# Editing a nanobody against ribosomal protein bS20

The target was the bacterial small ribosomal subunit protein bS20.

Target sequence: MANHFSALKRARQTTKRTARNRANASRLRTQLRAFREALAKGDKAGAERIYRETASALDKAIQKGVLHENTAARYKSRLNVRLNGLK

Starting nanobody, numbered sequentially along the chain: QVQLVESGGGSVQPGESLRLSCQASGRLSSINAMAWYRQAPGKQRELVARITSDGSTEYGDSAWGRFTISRDNTRNTVYLQMTSLNVEDTAVYYCNGLIPDRRYPFLEDEYWGRGTQVTVSS

Here is the predicted structure of the unmutated complex.
């Protein structure tokens, strides 16, 4: 009985954390896709704004434990190279 | 490491057809989307067609009604069937892929092929 209640509590906590992580991940993926769309349009001003928002979202993902800082740094660097390639 | 390799480009006369292929290879377990872009001399690169993993397709204005994108998941290959080609379709055609990151699959890495030339001239 006690092991059953403890397992139910842990399962509910895991479910909440998984749903929150999925929502954070979905927001980040949407942000990255928006940046790629701005790059495809050649909209430098829009892409610069979206880059700042995307970099902030990557930093927040590190703080929430959703993403390792090395991965976030890699994405920021690649996105910045693409942004600087716009005329 | 993922590679995209285009093939099927060449020279044709107006009204003829071509089928382009792009094969994804390397360290990948899945592909979220594959697309064809093209760039004509002096023009910006533009979307021709995209197919996502759920089978949804999107076509650019220049391809509407004449080009069809399709996918063979068993070979990680995407095709662009081009019909009723005209001189305005002359361009380098590039394969594009969005591959899930291995560590964080909700992130995507973007890959480009080196392109295949399509020339339409009399």
């Amino acid at each position: 009985m006690a092991n059953h209640f403890s397992a139910l509590k842990r399962a509910r906590q895991t479910t909440k954390r998984t749903a929150r992580n999925r929502a954070n991940a979905s927001r980040l993926r949407t942000q990255l896709r928006a940046f790629r769309e701005a790059l495809a349009k050649g909209d430098k001003a829009g892409a610069e704004r979206i880059y700042r928002e995307t970099a902030s979202a990557l930093d927040k993902a590190i703080q929430k434990g959703v993403l390792h800082e090395n991965t976030a740094a890699r994405y920021k660097s690649r996105l910045n190279v693409r942004l600087n390639g716009l005329k | 490491q993922v590679q995209l390799v285009e093939s099927g480009g060449g020279s044709v006369q107006p009204g003829e057809s071509l089928r382009l292929s792009c094969q994804a290879s390397g360290r990948l377990s899945s592909i979220n989307a594959m697309a064809w872009y093209r760039q004509a001399p002096g023009k910006q690169r533009e979307l021709v067609a995209r197919i996502t993993s759920d089978g949804s397709t999107e076509y650019g204005d220049s391809a509407w009604g004449r080009f069809t994108i399709s996918r063979d998941n068993t070979r990680n290959t995407v095709y662009l069937q081009m019909t009723s080609l005209n001189v305005e379709d002359t361009a380098v055609y590039y394969c594009n892929g969005l591959i899930p990151d291995r560590r964080y699959p909700f992130l995507e890495d973007e890959y480009w092929g080196r392109g295949t030339q399509v020339t339409v001239s009399s």

All structures and binding outcomes here are computed predictions, with no affinity measurements behind them.

1. Predicted binding to the target under R103Q/Y104S was improved. Both positions lie in the binder's CDR3 loop. Arg103 had rested against the target's His68, whereas Gln103 formed a hydrogen bond to the target's Arg74. Tyr104 had lain against target residues Leu67, His68 and Thr71 and bonded to the His68 backbone, but the small Ser104 only grazed Leu67 and Thr71. The binder's Asp101 also gained a hydrogen bond and close contact with the target's Tyr75. A neutral amide plausibly suits the neighbourhood of Arg74 better than another positive charge, although the two edits cannot be credited separately. This variant became the working design.

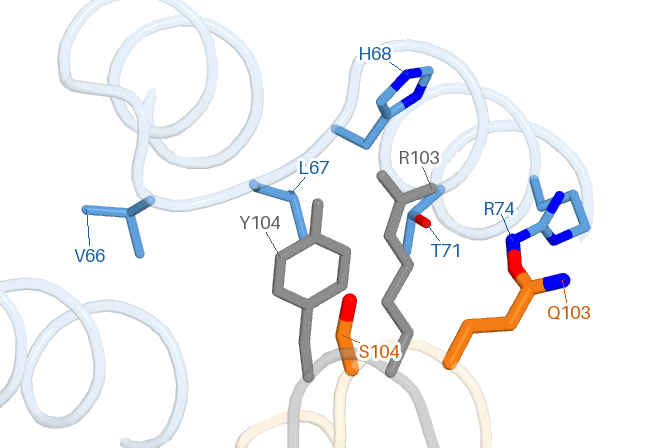
R103Q and Y104S near target residues Val66, Leu67, His68, Thr71 and Arg74, with old side chains in gray, new ones in orange and the target's residues in blue. Dashes in these pictures mark polar contacts in a single prediction; the discussion ignores those that don't recur across predictions.

2. For this binder, R50L was predicted to hinder binding severely. Arg50, in CDR2, had formed a salt bridge with the target's Glu37, and leucine has no charge with which to replace it. The variant could not be placed reliably on the target, so there were no new contacts to inspect. The lost charge pair is one possible cause, but a change in how the side chain supports the nanobody's own structure is another. Arg50 was kept.

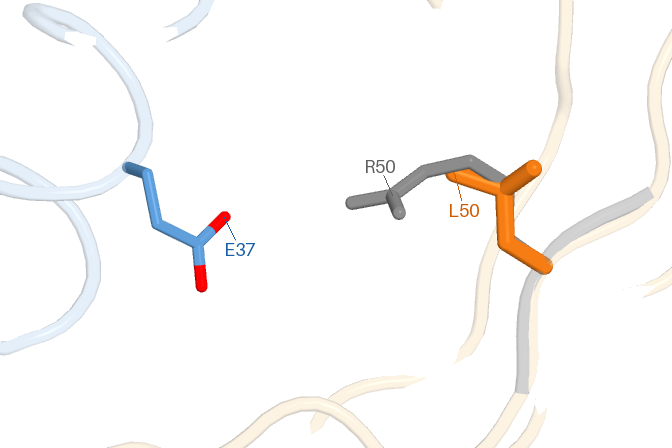
R50L and the target's Glu37, with the variant laid onto the earlier design's pose.

3. With L98H/D101K, the computed affinity of the binder for the target fell sharply. In CDR3, Leu98 had lightly brushed the target's Arg33 and Arg36, while Asp101 had touched and hydrogen-bonded to the target's Tyr75. No dependable complex emerged after the edits. Lysine reversed the charge at 101, close to the target's Arg74 and Arg78, so repulsion is a reasonable suspicion, but the polar histidine ring at 98 may have contributed too. Neither edit was carried forward.

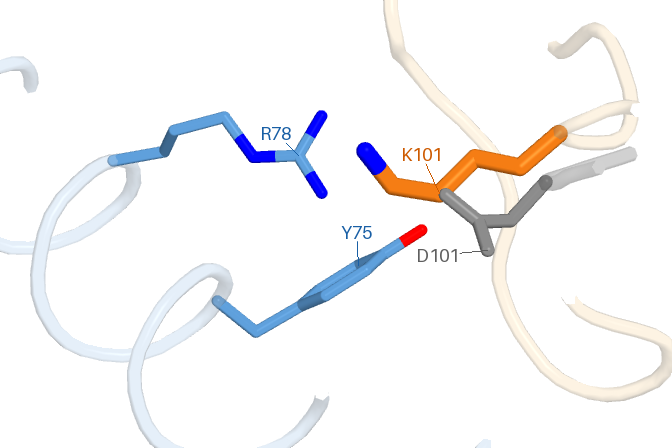
D101K beside the target's Tyr75 and Arg78, with the variant superposed on the earlier design.

4. Modelled binding under D54G/P100K/F106Y was improved. Neither position 54 in CDR2 nor position 100 in CDR3 made a persistent target contact before or after. Tyr106, also in CDR3, lay against the target's Ala25 and Val66 as phenylalanine had, though without the backbone hydrogen bond to the target's Arg29. Elsewhere, the binder's Leu98 settled against the target's Arg36, and its Glu108 gained a salt bridge to that same arginine. The binder's Asp101 let go of Tyr75, and its Leu107 lost the target's Leu28. These shifts suggest that the loop reseated itself, perhaps because removing a proline changed its flexibility, but no single edit can claim the gain. All three entered the working design.

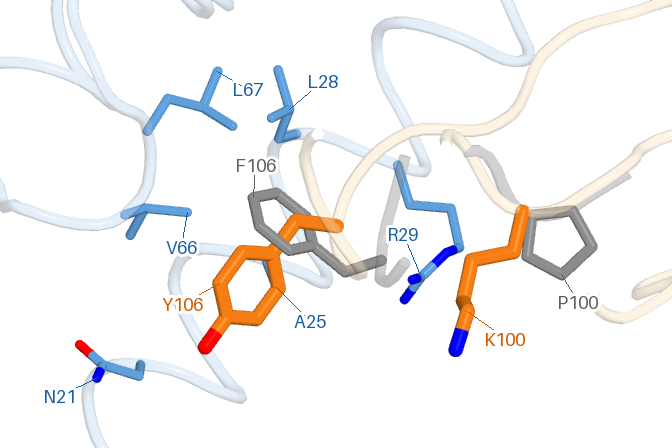
F106Y and P100K, shown with the target's Asn21, Ala25, Leu28, Arg29, Val66 and Leu67.

5. For this binder, L107I strongly hindered predicted binding. Leu107 in CDR3 had nestled against the target's Leu67 and Tyr75, and Ile107 touched the same residues, so the contacts do not explain the loss. Isoleucine is about as large and hydrophobic as leucine, but it branches next to the backbone, which may have strained the loop or spoiled the fit. An edit that looks conservative can therefore be costly in the model. Leu107 stayed.

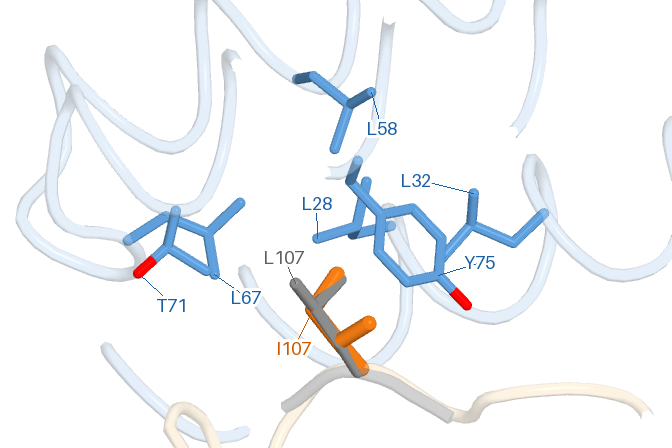
L107I among the target's Leu28, Leu32, Leu58, Leu67, Thr71 and Tyr75.

6. With L98D, the binder's expected affinity dropped steeply. Leu98 had leaned on the target's Arg36, and the aspartate variant had no well-defined position on the target. An acid beside an arginine might seem attractive, but arginine also has a hydrocarbon stem against which a nonpolar side chain can rest. Leucine may have been supplying that kind of contact, or shaping the base of CDR3, in a way that a short charged group could not. The edit was discarded.

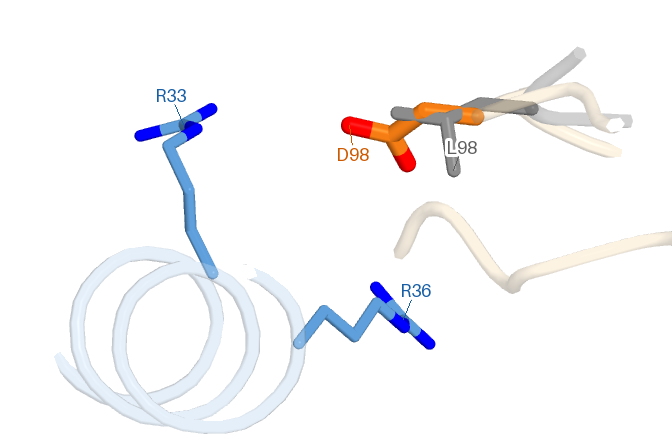
L98D with the target's Arg33 and Arg36.

7. Predicted binding under Y106F/E108R was badly impaired. The binder's Tyr106 had covered the target's Ala25 and Val66. Its CDR3 neighbour Glu108 had formed a salt bridge with the target's Arg36 and a backbone hydrogen bond to the target's Tyr75. The model found no trustworthy arrangement for the variant. Arginine at 108 would turn an attraction to Arg36 into a repulsion, which is a likely contributor, though the removal of the hydroxyl at 106 cannot be excluded. The working design was unchanged.

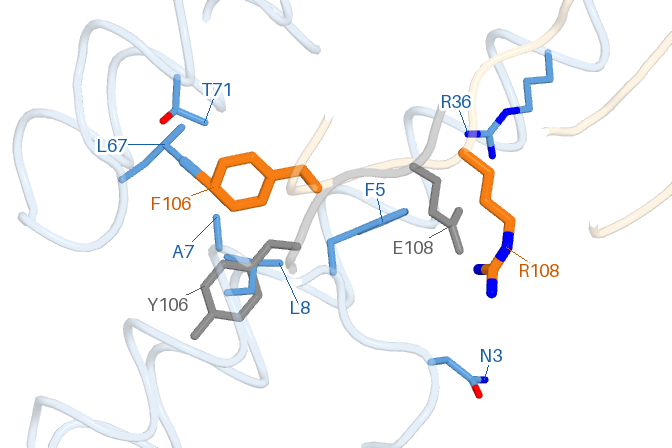
Y106F and E108R, drawn with the target's Asn3, Phe5, Ala7, Leu8, Arg36, Leu67 and Thr71.

8. For this binder, Y106S/D109L was computed to hinder binding greatly. Serine removed the ring that had lain on the target's Ala25 and Val66, while leucine removed the CDR3 carboxylate that had paired with the target's Arg78. Again the binder could not be docked with any certainty. The variant gave up both a nonpolar surface and a charge pair, and either loss could have mattered. Both edits were dropped.

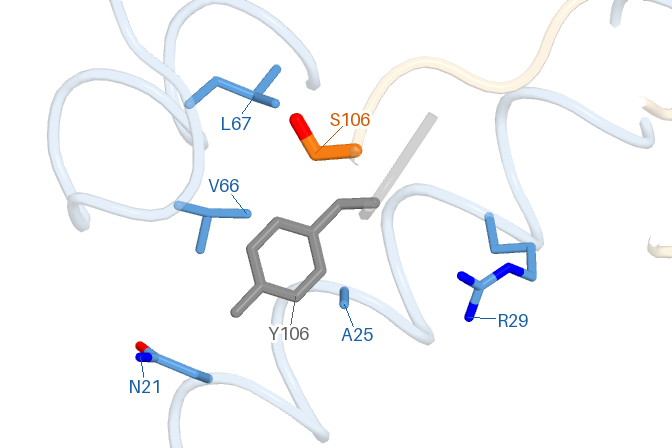
Y106S near the target's Asn21, Ala25, Arg29, Val66 and Leu67, with the variant overlaid on the earlier design.

9. With Y106F/E110D, modelled affinity fell a long way. Phe106 kept the target's Ala25 and Val66 and also reached its Leu28 and Arg29. In CDR3, Glu110 had rested on the target's Arg36 and formed a salt bridge with its Arg82. The shorter Asp110 still touched Arg36 but moved its salt bridge there, holding Arg82 only through a backbone hydrogen bond. The binder's framework residue Tyr37 also lost its hydrogen bond to the target's Glu37. The broader contact at 106 evidently did not ensure a better interface, perhaps because the binder's hold had loosened elsewhere. The variant was set aside.

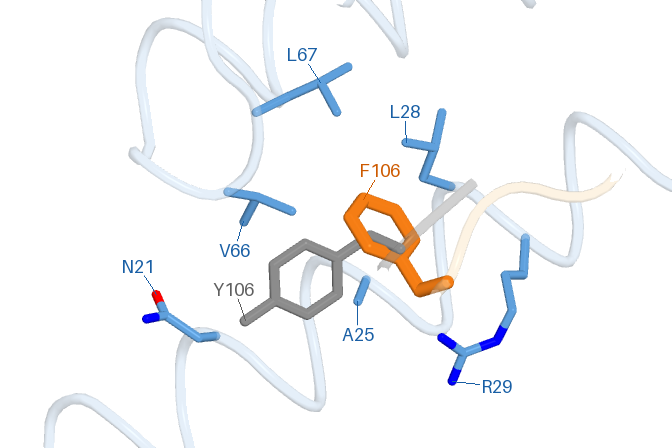
Y106F with the target's Asn21, Ala25, Leu28, Arg29, Val66 and Leu67.

10. Computed binding under L98V/D101T/E108F was heavily impaired. In the working design, Leu98 touched the target's Arg36, Asp101 formed salt bridges with the target's Arg74 and Arg78, and Glu108 paired with Arg36 while bonding through its backbone to Tyr75. The variant yielded no credible complex. Neither threonine nor phenylalanine can replace a negative charge, and valine is shorter than leucine. Weaker attraction to this arginine-rich surface is a plausible reading, but the blame cannot be divided among the edits. None was retained.

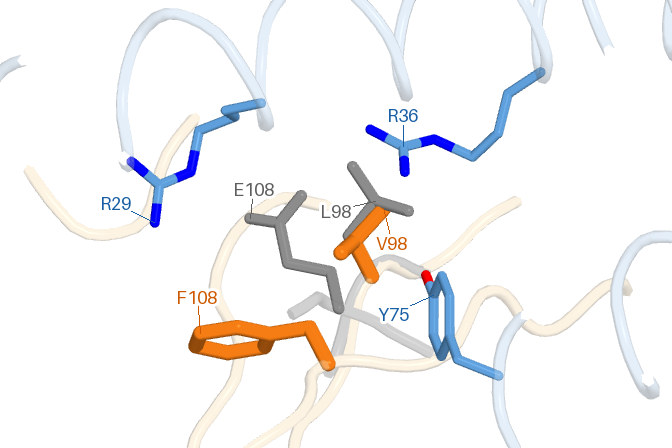
E108F and L98V with the target's Arg29, Arg36 and Tyr75, the variant being laid onto the earlier design's pose.

11. For this binder, Q103R/Y106F was predicted to be a major hindrance to binding. Gln103 had touched the target's Thr71 and Arg74 and hydrogen-bonded to the latter. Arg103 still touched Arg74, but now brought like charges together. Phe106 kept the target's Ala25 and Val66, adding contact with Leu67 and a backbone hydrogen bond to Arg29. The binder's Glu108 switched its salt bridge from the target's Arg36 to Arg33 and touched Arg29, while its Leu98 left Arg36 and its Leu107 regained Leu28. Repulsion at 103 and the weakened hold on Arg36 may both have counted. Gln103 and Tyr106 remained in the working design.

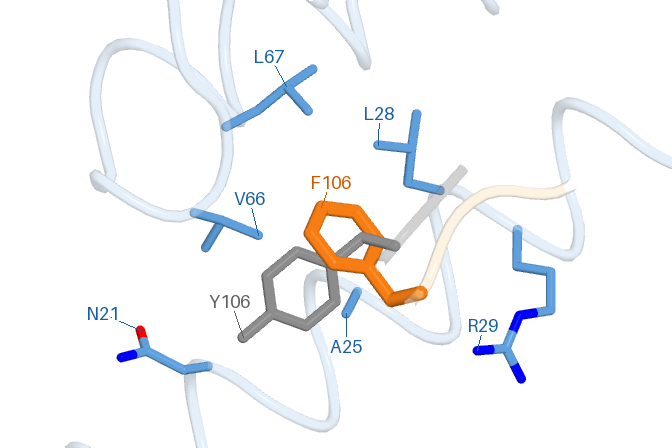
Y106F in this variant, beside the target's Asn21, Ala25, Leu28, Arg29, Val66 and Leu67.

12. With R50A/D101E/L107V, predicted affinity declined drastically. The binder's Arg50 had paired with the target's Glu37, Asp101 with the target's Arg74 and Arg78, and Leu107 had sat against the target's Leu67 and Tyr75. No reliable binding geometry was found afterwards. Glutamate preserved the charge at 101 but lengthened its reach, and valine shares the early branching of isoleucine. Since single edits at 50 and 107 had each been damaging already, this variant said little about glutamate at 101. It was not adopted.

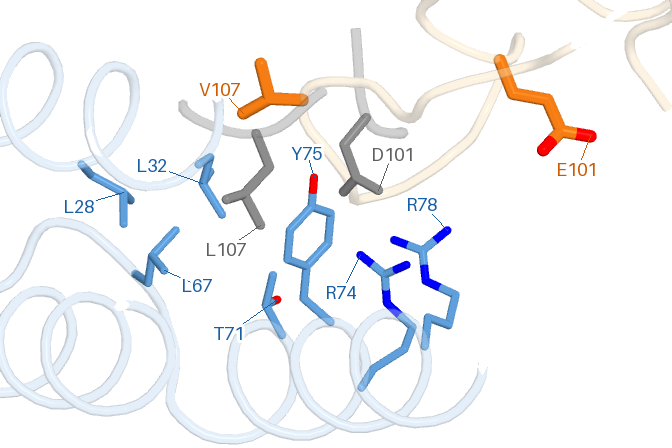
L107V and D101E with the target's Leu28, Leu32, Leu67, Thr71, Arg74, Tyr75 and Arg78, the variant being superposed on the earlier design.

13. Expected binding under S104D was greatly impaired. Ser104 had only skimmed the target's Val66, Leu67 and Thr71, whereas Asp104 pressed against Leu67 and Thr71 and hydrogen-bonded to the threonine. The binder's Asp101 regained its hydrogen bond to the target's Tyr75, and its Leu107 touched Leu28 again. However, the binder's Leu98 and Glu108 both lost the target's Arg36, with Glu108 turning to Arg33, much as in variant 11. Placing a charge against a leucine may have been costly, and the new local bond may have pulled the loop out of a more favorable position. Ser104 was kept.

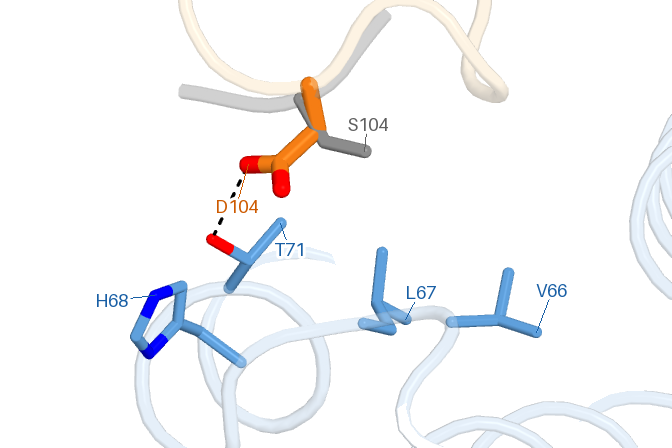
S104D next to the target's Val66, Leu67, His68 and Thr71.

14. For this binder, L98M hindered modelled binding severely. Leu98 had rested on the target's Arg36, and with methionine the complex could no longer be modelled convincingly. Methionine is hydrophobic too, but it is unbranched and more flexible. Together with the results for aspartate and, less directly, histidine and valine, this suggests that the position depends on the particular shape of leucine. The working design kept Leu98.

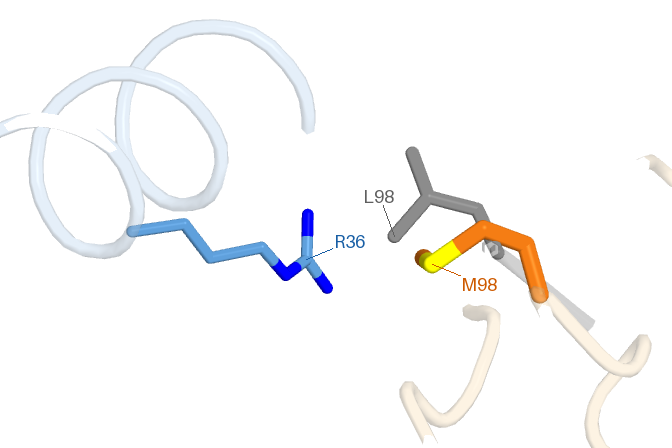
L98M and the target's Arg36.

15. With A33S, the computed affinity of the binder for the target rose. The binder's position 33, in CDR1, had no lasting target contact as either alanine or serine. The only contact change was the loss of the salt bridge between the binder's Arg50 and the target's Glu37, which does not account for a gain. The added hydroxyl may have acted indirectly on neighbouring loops. Because that salt bridge proved dispensable here, the earlier penalty for replacing Arg50 probably involved more than the charge pair. A33S joined the working design.

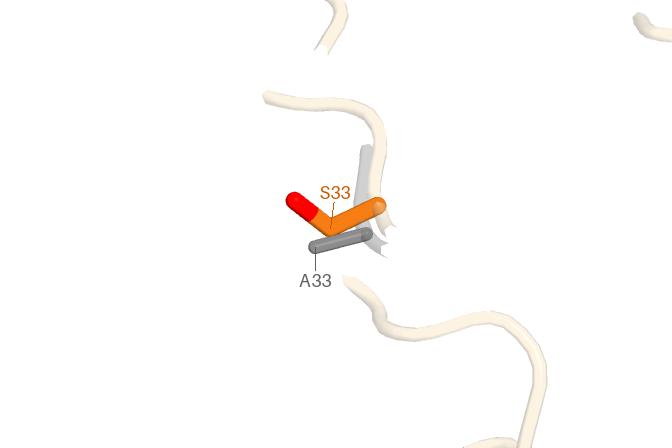
A33S, with no target residue close enough to be drawn.

16. Predicted binding under E110D was impaired. Glu110 had lain against the target's Arg36 and Arg82 and formed a salt bridge with Arg82. Asp110 kept that bridge and the Arg36 contact but no longer lay along Arg82, while the binder's framework residue Arg45 gained contact with the target's Ala40. The extra methylene of glutamate probably allows a snugger fit. The loss was smaller than with Y106F/E110D, hinting that phenylalanine contributed there, although the working design had changed in between. Glu110 was retained.

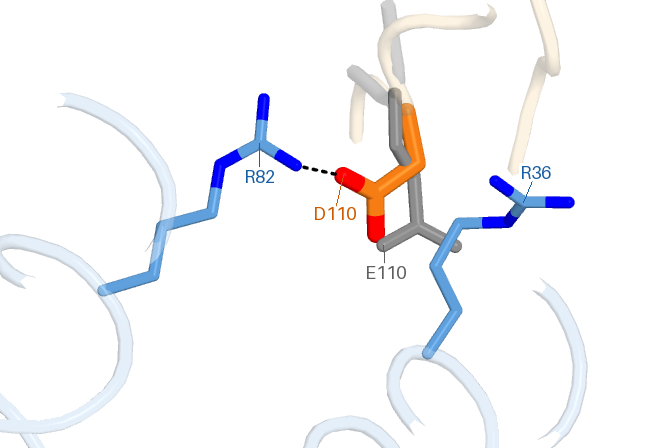
E110D with the target's Arg36 and Arg82.

The best design overall was variant 15, which carried A33S/D54G/P100K/R103Q/Y104S/F106Y. It was predicted to bind far better than the starting nanobody, and its interface was modelled with confidence.

Final sequence: QVQLVESGGGSVQPGESLRLSCQASGRLSSINSMAWYRQAPGKQRELVARITSGGSTEYGDSAWGRFTISRDNTRNTVYLQMTSLNVEDTAVYYCNGLIKDRQSPYLEDEYWGRGTQVTVSS

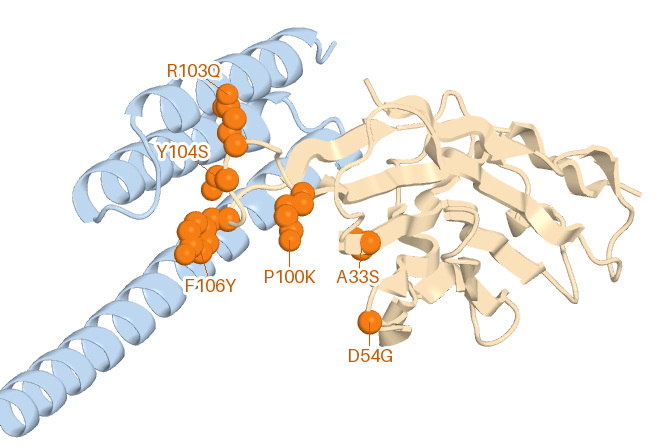
The whole final complex, with the target in pale blue, the binder in pale orange and side chains that differ from the start as orange spheres.

The predictions favor a binder that meets the arginine-rich helices of bS20 with an acidic CDR3. The binder's Asp101 paired with the target's Arg74 and Arg78, Glu108 with Arg36, Asp109 with Arg78, and Glu110 with Arg82, where the longer acid was preferred. Neutral residues suited the middle of the loop, with Gln103 bonding to the target's Arg74 and a small serine at 104. Nonpolar contact came from Leu98 on the target's Arg36, Leu107 on its Leu67 and Tyr75, and Tyr106 on its Ala25 and Val66. Every variant that replaced Tyr106 fared worse, though always alongside another edit. Outside CDR3, the binder's Tyr37, Gln44, Glu58 and Trp112 met the target's Glu37, Lys41, Arg33 and Ala40 respectively, but were never edited. Serine at binder position 33 and arginine at 50 were favored for reasons the contacts left unclear.

The predictions argue against positive charges at binder positions 101, 103 and 108 and against stripping the loop of its acids, although that evidence came from combined edits. Single edits showed that aspartate was unwelcome at 98 and 104 despite the target's positive charge, and that even similar hydrophobic side chains were poor substitutes for Leu98 and Leu107.